Researcher: The target is a co-chaperone DjlA N-terminal domain-containing protein from Lachnospiraceae: MDANKEWMKDPALTGIDKAKLSFLEKLFMQSASIDMSNQKEMLPFLLSLSKLSRENNISFDKEEITLIYSILQKYSSKEDIAKMEKISSAFHFQ

The starting nanobody, numbered sequentially along the chain, is: EVQLLESGGGEVQPGGSLRLSCAASGSSFIVYMSSWYRQAPGKQREWVSTILPNGLTFYAESVKGRFTISRDNAKNTLYLQMSSLRAEDTAVYYCARLINPPGKFFAFSMYWGQGTLVTVKP

Modelled complex:
Amino acid sequence: MDANKEWMKDPALTGIDKAKLSFLEKLFMQSASIDMSNQKEMLPFLLSLSKLSRENNISFDKEEITLIYSILQKYSSKEDIAKMEKISSAFHFQ
Amino acid sequence: EVQLLESGGGEVQPGGSLRLSCAASGSSFIVYMSSWYRQAPGKQREWVSTILPNGLTFYAESVKGRFTISRDNAKNTLYLQMSSLRAEDTAVYYCARLINPPGKFFAFSMYWGQGTLVTVKP
């Protein structure tokens, strides 16, 4: 994720808790450093996400995720969007 | 609202086998991974094995070749087949699941069972 946190400053996101935005920023930074197709890298990644989510009591509703995804698309390259879609598929967004 | 219940523990002779089960109940949820951990008397809880949604499995070095993790998604049940058991395997075994609770996104909740005791007698 090369957005350098610019997406987090988008005015459309002012109603979303900054801790939640920080969690997503960390998720994208960590996902950029691993090969999502390499299953051995997935285990430490999932454990790290679990720890961050539990420590910060993170959860999102569908409206929040939809808004954030649309904002990320404004600040992301086509390559980064493809990575985000793989992450979304791995976590089975509903 | 998610409950995990282990079973299948007991006493066994060295070299013996046991199959542990972990049944999950509760509302609809997405499972990110399922794991077994164990805690021997006087020691910290240690990771034993993990299975991912795509079926890929991982094992601690101390149990490779002797333990097999598996699951039955239709029964929502996780298994640990233990063979060639040693005194060092004596522990309370816990199942754990990393899930997304119903109605939430990116929650990454870790749920634990209560444990089942495995004793390998001399």

Modeller: All the structures and effects here are computed predictions, untested by experiment.

Researcher: What does p.Leu98Asn + p.Phe106Tyr, in the binder's CDR3, do?

Modeller: It is expected to hurt badly relative to the start, our initial reference. There, Leu98 rests on target Ser50, and Phe106 sits among target Phe23, Leu24, Leu27, Phe60, Ile65 and Phe93. The mutant cannot be placed reliably on the target. Both substitutions add polarity, but their effects cannot be separated here.

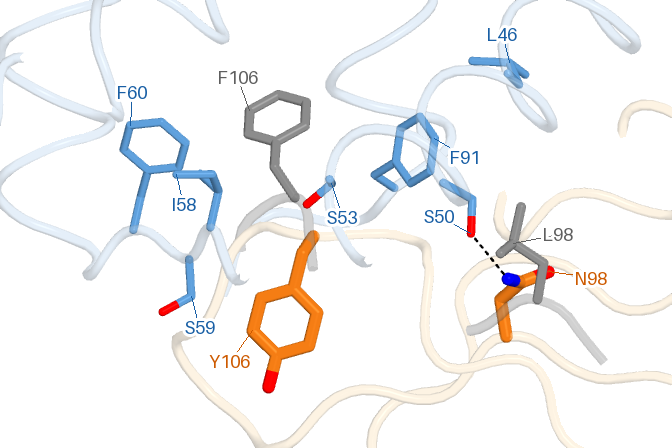
Binder p.Leu98Asn + p.Phe106Tyr near target Ser50, Ser53 and Phe60, with old side chains gray, new ones orange and target residues blue. Throughout, dashed lines are the polar contacts of just the one model drawn; the description keeps to bonds found in a majority of the models.

Researcher: And p.Tyr32Pro, in CDR1?

Modeller: This mutant is predicted to bind much more tightly and becomes the reference. Proline lies against target Phe91, as tyrosine does. Elsewhere, binder Phe108 gains target Arg54 and Phe93, while binder Phe106 trades target Ile65 for Leu49. Proline restricts the backbone, so it may shape CDR1 in a way that lets CDR3 settle better.

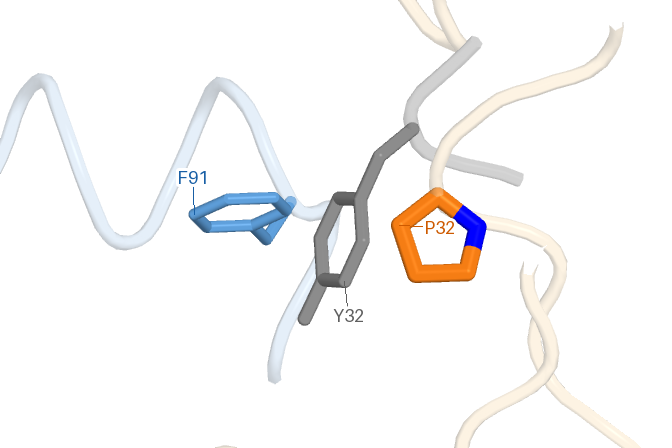
Binder p.Tyr32Pro beside target Phe91.

Researcher: How does p.Lys104Tyr + p.Ala107Trp, in CDR3, compare?

Modeller: It is far inferior by the score. In the reference, Lys104 only grazes the target loop around Phe60, and Ala107 fits against target Ser59. With both aromatics, no dependable binding arrangement emerges. Tryptophan may crowd a space suited to alanine, though the tyrosine could also be responsible.

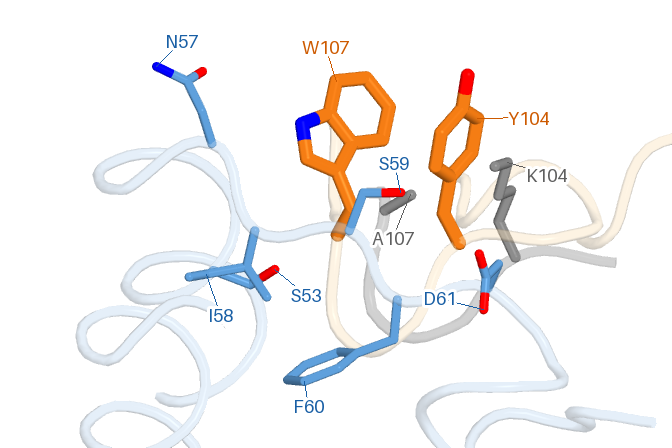
Binder p.Lys104Tyr + p.Ala107Trp, overlaid on the reference pose, near target Ser59, Phe60 and Asp61.

Researcher: What about p.Phe106Gln?

Modeller: Much weaker binding is predicted. Binder Phe106 occupies a hydrophobic pocket lined by target Phe23, Leu27, Leu49, Phe60, Phe91 and Phe93, and its backbone hydrogen-bonds to target Ser53. Glutamine leaves the complex uncertain, probably because it fills less of the pocket and its amide is costly to bury.

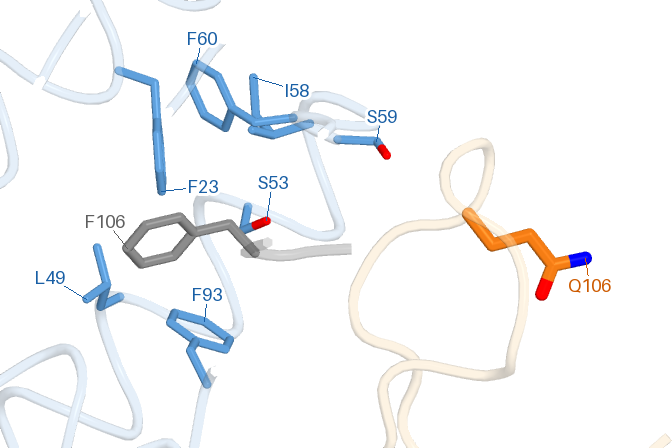
Binder p.Phe106Gln, overlaid on the reference pose, among target Phe23, Leu49, Phe60 and Phe93.

Researcher: And p.Phe105Leu + p.Phe108Arg, in the same loop?

Modeller: The pair is expected to hurt greatly. Binder Phe105 pairs its backbone with target Phe60 and lies along target Asp61, Lys62, Ile65, Phe93 and Gln94. Binder Phe108 covers target Ser50, Ser53, Arg54, Phe91 and Phe93. The mutant has no convincing placement. Lost rings, or a positive charge beside target Arg54, could explain that.

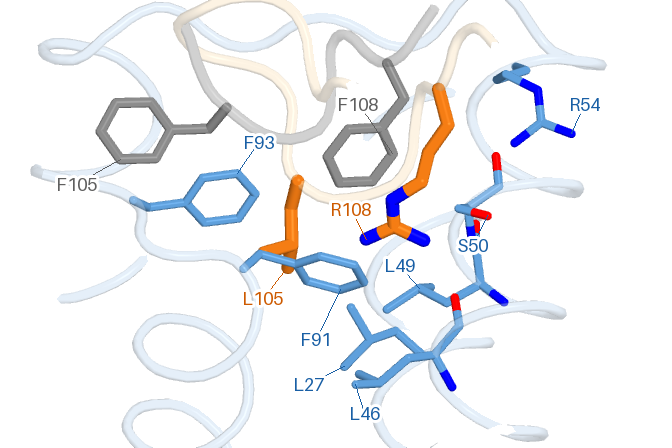
Binder p.Phe105Leu + p.Phe108Arg, overlaid on the reference pose, near target Arg54, Phe91 and Phe93.

Researcher: What happens with p.Thr57Phe + p.Phe105Gln, spanning CDR2 and CDR3?

Modeller: By the score, it is far inferior. Binder Thr57 merely brushes target Gln39, whereas Phe105 is closely engaged around target Phe60. The mutant's position is unresolved. Losing that ring seems the likelier cause, but added bulk at 57 may contribute.

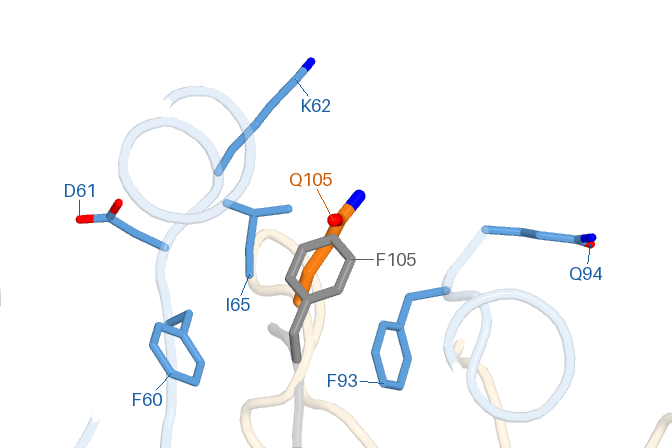
Binder p.Phe105Gln near target Phe60, Lys62, Ile65 and Phe93.

Researcher: What does p.Pro53Asn do in CDR2?

Modeller: Predicted binding is essentially unchanged, so the reference keeps proline. Both residues contact target His92, and asparagine adds a hydrogen bond to it. That bond may only repay the cost of taking the polar groups out of water.

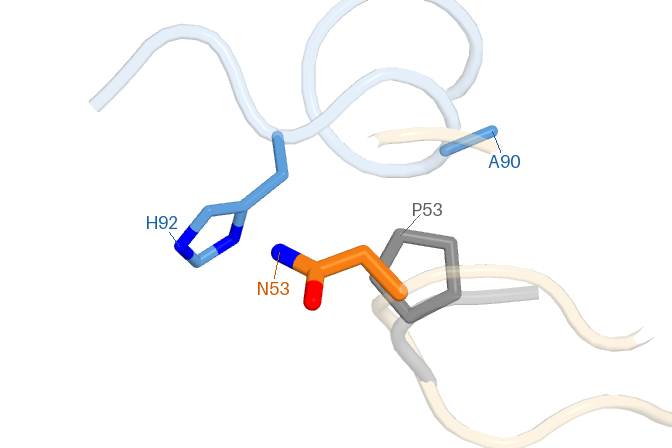
Binder p.Pro53Asn beside target Ala90 and His92.

Researcher: And p.Phe106Tyr on its own?

Modeller: It is predicted to bind more weakly. Tyrosine stays in the pocket, exchanging target Leu49 and Phe91 for Leu24 and Ile65. It adds hydrogen bonds to target Tyr69 and Ser88, plus a backbone bond with target Phe93. These gains do not explain the decline; perhaps accommodating the hydroxyl costs more than its bonds return.

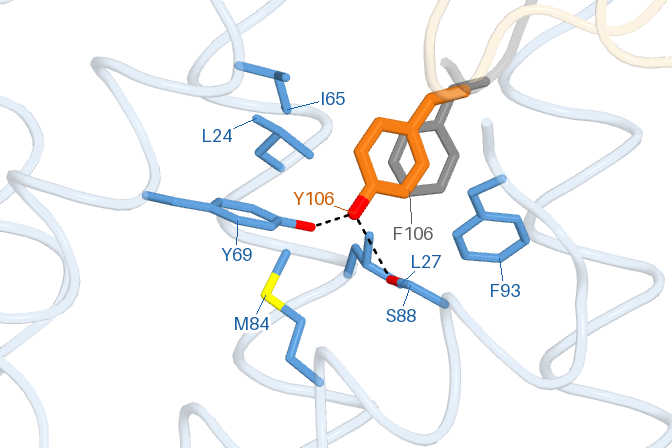
Binder p.Phe106Tyr among target Leu24, Leu27, Tyr69, Ser88 and Phe93.

Researcher: How does p.Phe108Leu fare?

Modeller: This substitution is expected to hurt substantially. Leucine retains target Ser50 and Phe91 but no longer reaches Ser53, Arg54 or Phe93. Hydrophobicity alone seems insufficient where a broad, flat ring spans the patch.

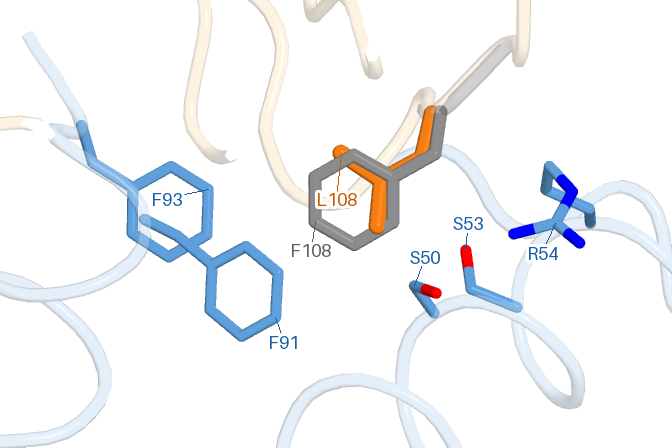
Binder p.Phe108Leu near target Ser50, Ser53, Arg54, Phe91 and Phe93.

Researcher: What about p.Phe58Met + p.Gly103Ile, in CDR2 and CDR3?

Modeller: The prediction is for much weaker binding. Binder Phe58 leans on target Gln39, Met42 and Leu43, while binder Gly103 skims target Phe60, Asp61 and Lys62. No trustworthy complex emerges for the mutant. Methionine removes a ring and isoleucine restricts a flexible backbone; either could matter.

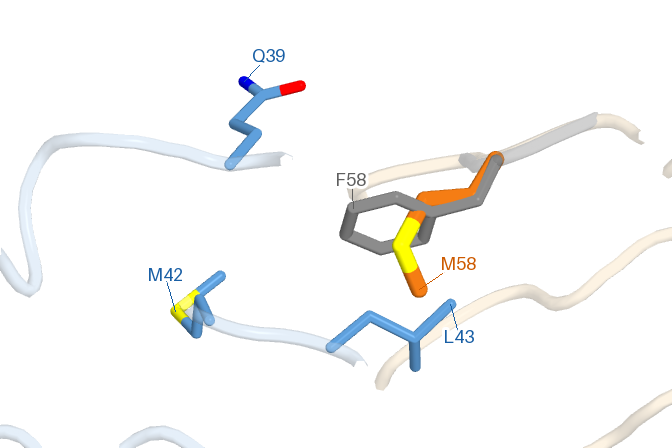
Binder p.Phe58Met, overlaid on the reference pose, beside target Gln39, Met42 and Leu43.

Researcher: And p.Phe105Lys?

Modeller: It is far inferior by the score. Phenylalanine's contacts with target Phe60, Ile65 and Phe93 give way to an ill-defined interface. This single substitution shows that position 105 matters in itself. Lysine probably replaces the ring's packing poorly, and target Lys62 may repel it.

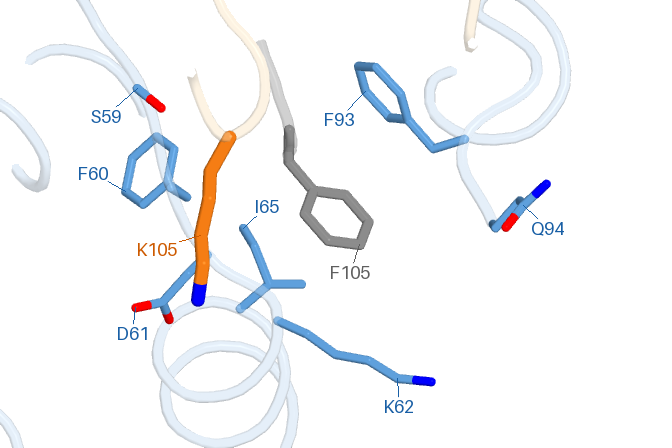
Binder p.Phe105Lys, overlaid on the reference pose, near target Phe60, Lys62 and Ile65.

Researcher: What is the effect of p.Asn100Leu, also in CDR3?

Modeller: It is expected to hurt considerably. Asparagine sits against target Phe93, whereas leucine makes only glancing contact with target Leu46, Ile87 and Ser88. Binder Leu52 also loses target Leu46, and binder Phe106 loses target Leu49, suggesting that the disturbance spreads across the interface.

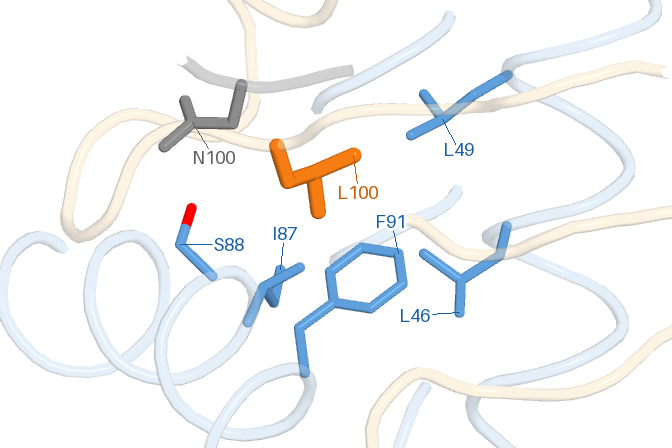
Binder p.Asn100Leu, with the reference overlaid on the mutant pose, near target Leu46, Ile87 and Ser88.

Researcher: How about p.Phe108Met?

Modeller: This mutant is predicted to bind far more weakly. The original ring bridges target Arg54, Phe91 and Phe93, but with methionine the binder finds no reliable placement. Together with the leucine result, this suggests that the site prefers aromatic shape.

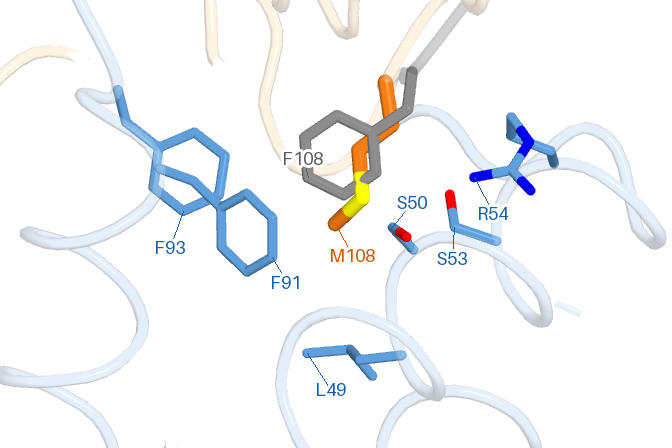
Binder p.Phe108Met near target Ser50, Arg54, Phe91 and Phe93.

Researcher: And p.Lys104Arg + p.Met110Glu, in CDR3?

Modeller: The pair is superior by the score and becomes the reference. Where lysine hardly engages, Arg104 lies along target Ser59, Phe60 and Asp61 and hydrogen-bonds to Ser59's side chain and backbone, although it nears the like charge of target Lys20. Glu110 keeps methionine's contact with target Arg54 and adds a salt bridge. Both plausibly contribute, but neither can be credited alone.

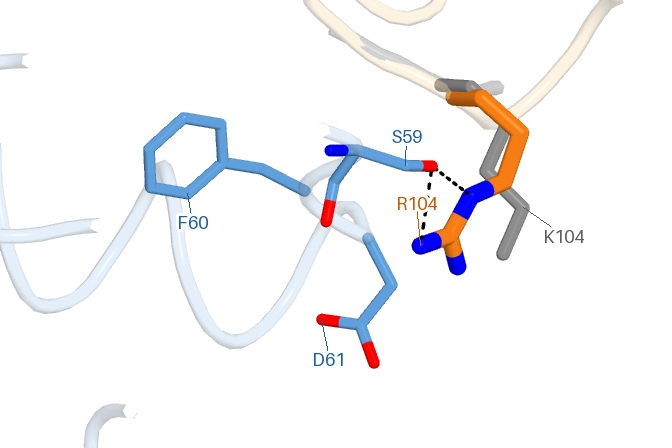
Binder p.Lys104Arg beside target Ser59, Phe60 and Asp61.

Researcher: What does p.Phe105Leu + p.Ala107Tyr do?

Modeller: Binding is predicted to be much weaker. In the reference, Phe105 and Ala107 hold the target loop at Phe60 and Ser59, respectively; the mutant's arrangement is uncertain. Shrinking one side chain and enlarging the other may spoil that fit, though neither substitution is isolated.

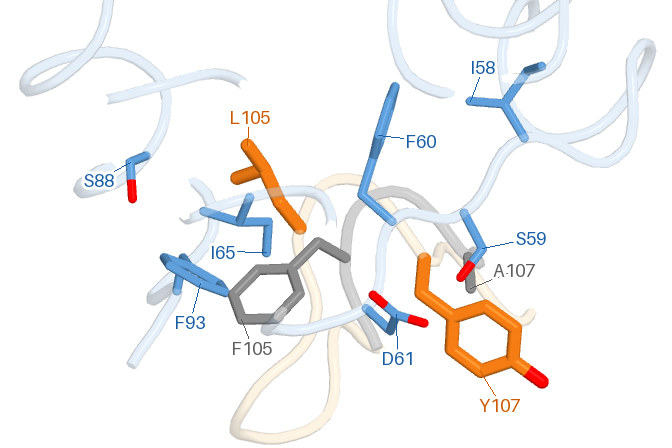
Binder p.Phe105Leu + p.Ala107Tyr near target Ser59, Phe60, Ile65 and Phe93.

Researcher: What about p.Pro53Gly, in CDR2?

Modeller: It is expected to help and is carried forward. In the current reference, proline touches target Ala90, Phe91 and His92, with a hydrogen bond from its backbone to His92. Glycine instead bonds backbone to backbone with Ala90. Binder Ile30, Pro32 and Met33 gain contact with target Phe93, Phe91 and Leu46, respectively, while binder Phe106 loses target Leu49. Since asparagine is neutral in the earlier background, glycine's small size or flexibility may matter more than simply removing proline.

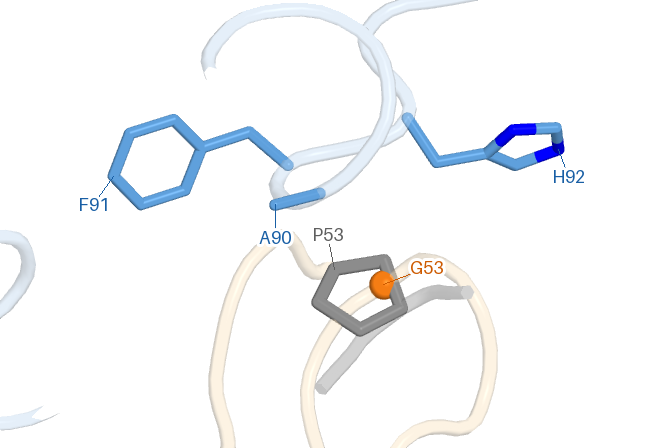
Binder p.Pro53Gly beside target Ala90, Phe91 and His92.

Researcher: And p.Arg104Leu + p.Phe108Leu?

Modeller: That mutant is far inferior by the score. Leucine cannot reproduce Arg104's side-chain hydrogen bonding at target Ser59 and Phe60, and position 108 again loses its ring. No credible complex is predicted. Since p.Phe108Leu alone is very damaging earlier, it may suffice here, leaving the cost at 104 unknown.

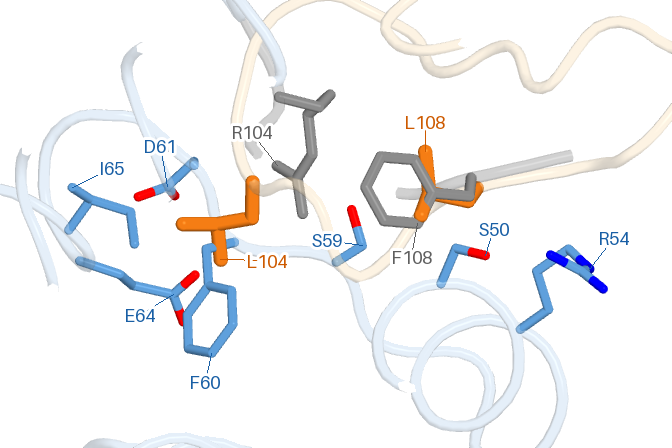
Binder p.Arg104Leu + p.Phe108Leu, overlaid on the reference pose, near target Ser50, Arg54, Ser59 and Phe60.

Researcher: Which design ranks highest overall?

Modeller: The one with p.Tyr32Pro + p.Pro53Gly + p.Lys104Arg + p.Met110Glu. It has a confidently modelled interface and is predicted to bind much more tightly than the start: EVQLLESGGGEVQPGGSLRLSCAASGSSFIVPMSSWYRQAPGKQREWVSTILGNGLTFYAESVKGRFTISRDNAKNTLYLQMSSLRAEDTAVYYCARLINPPGRFFAFSEYWGQGTLVTVKP

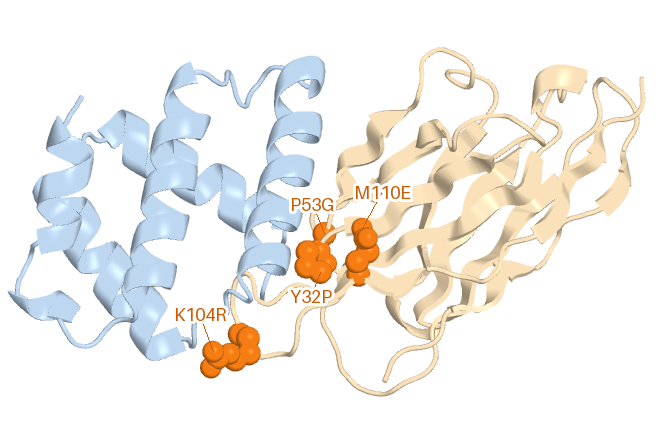
The whole final complex, with the target pale blue, the binder pale orange and side chains differing from the start as orange spheres.

Researcher: What does this target want from a binder?

Modeller: The predictions favor an aromatic CDR3 core: Phe105 along the target's Phe60 loop, Phe106 in the hydrophobic pocket, and Phe108 spanning target Arg54, Phe91 and Phe93. Around it, they favor Asn100 and, as a pair, Arg104 bonding to the target's Ser59 loop with Glu110 opposite target Arg54.

Outside CDR3, they favor proline at 32 against target Phe91 and glycine at 53 for backbone bonding to target Ala90. Binder Met33, Trp47, Leu52, Leu56 and Phe58 cover the target helix from Gln39 to Leu47, though none is varied alone.

They argue against lysine at 105, polar groups at 106, nonaromatic replacements at 108 and leucine at 100. Bulk at 103 or 107 also looks risky, on evidence from paired substitutions only. Overall, they favor preserving the fit of the phenylalanines and adding polar contacts at the rim.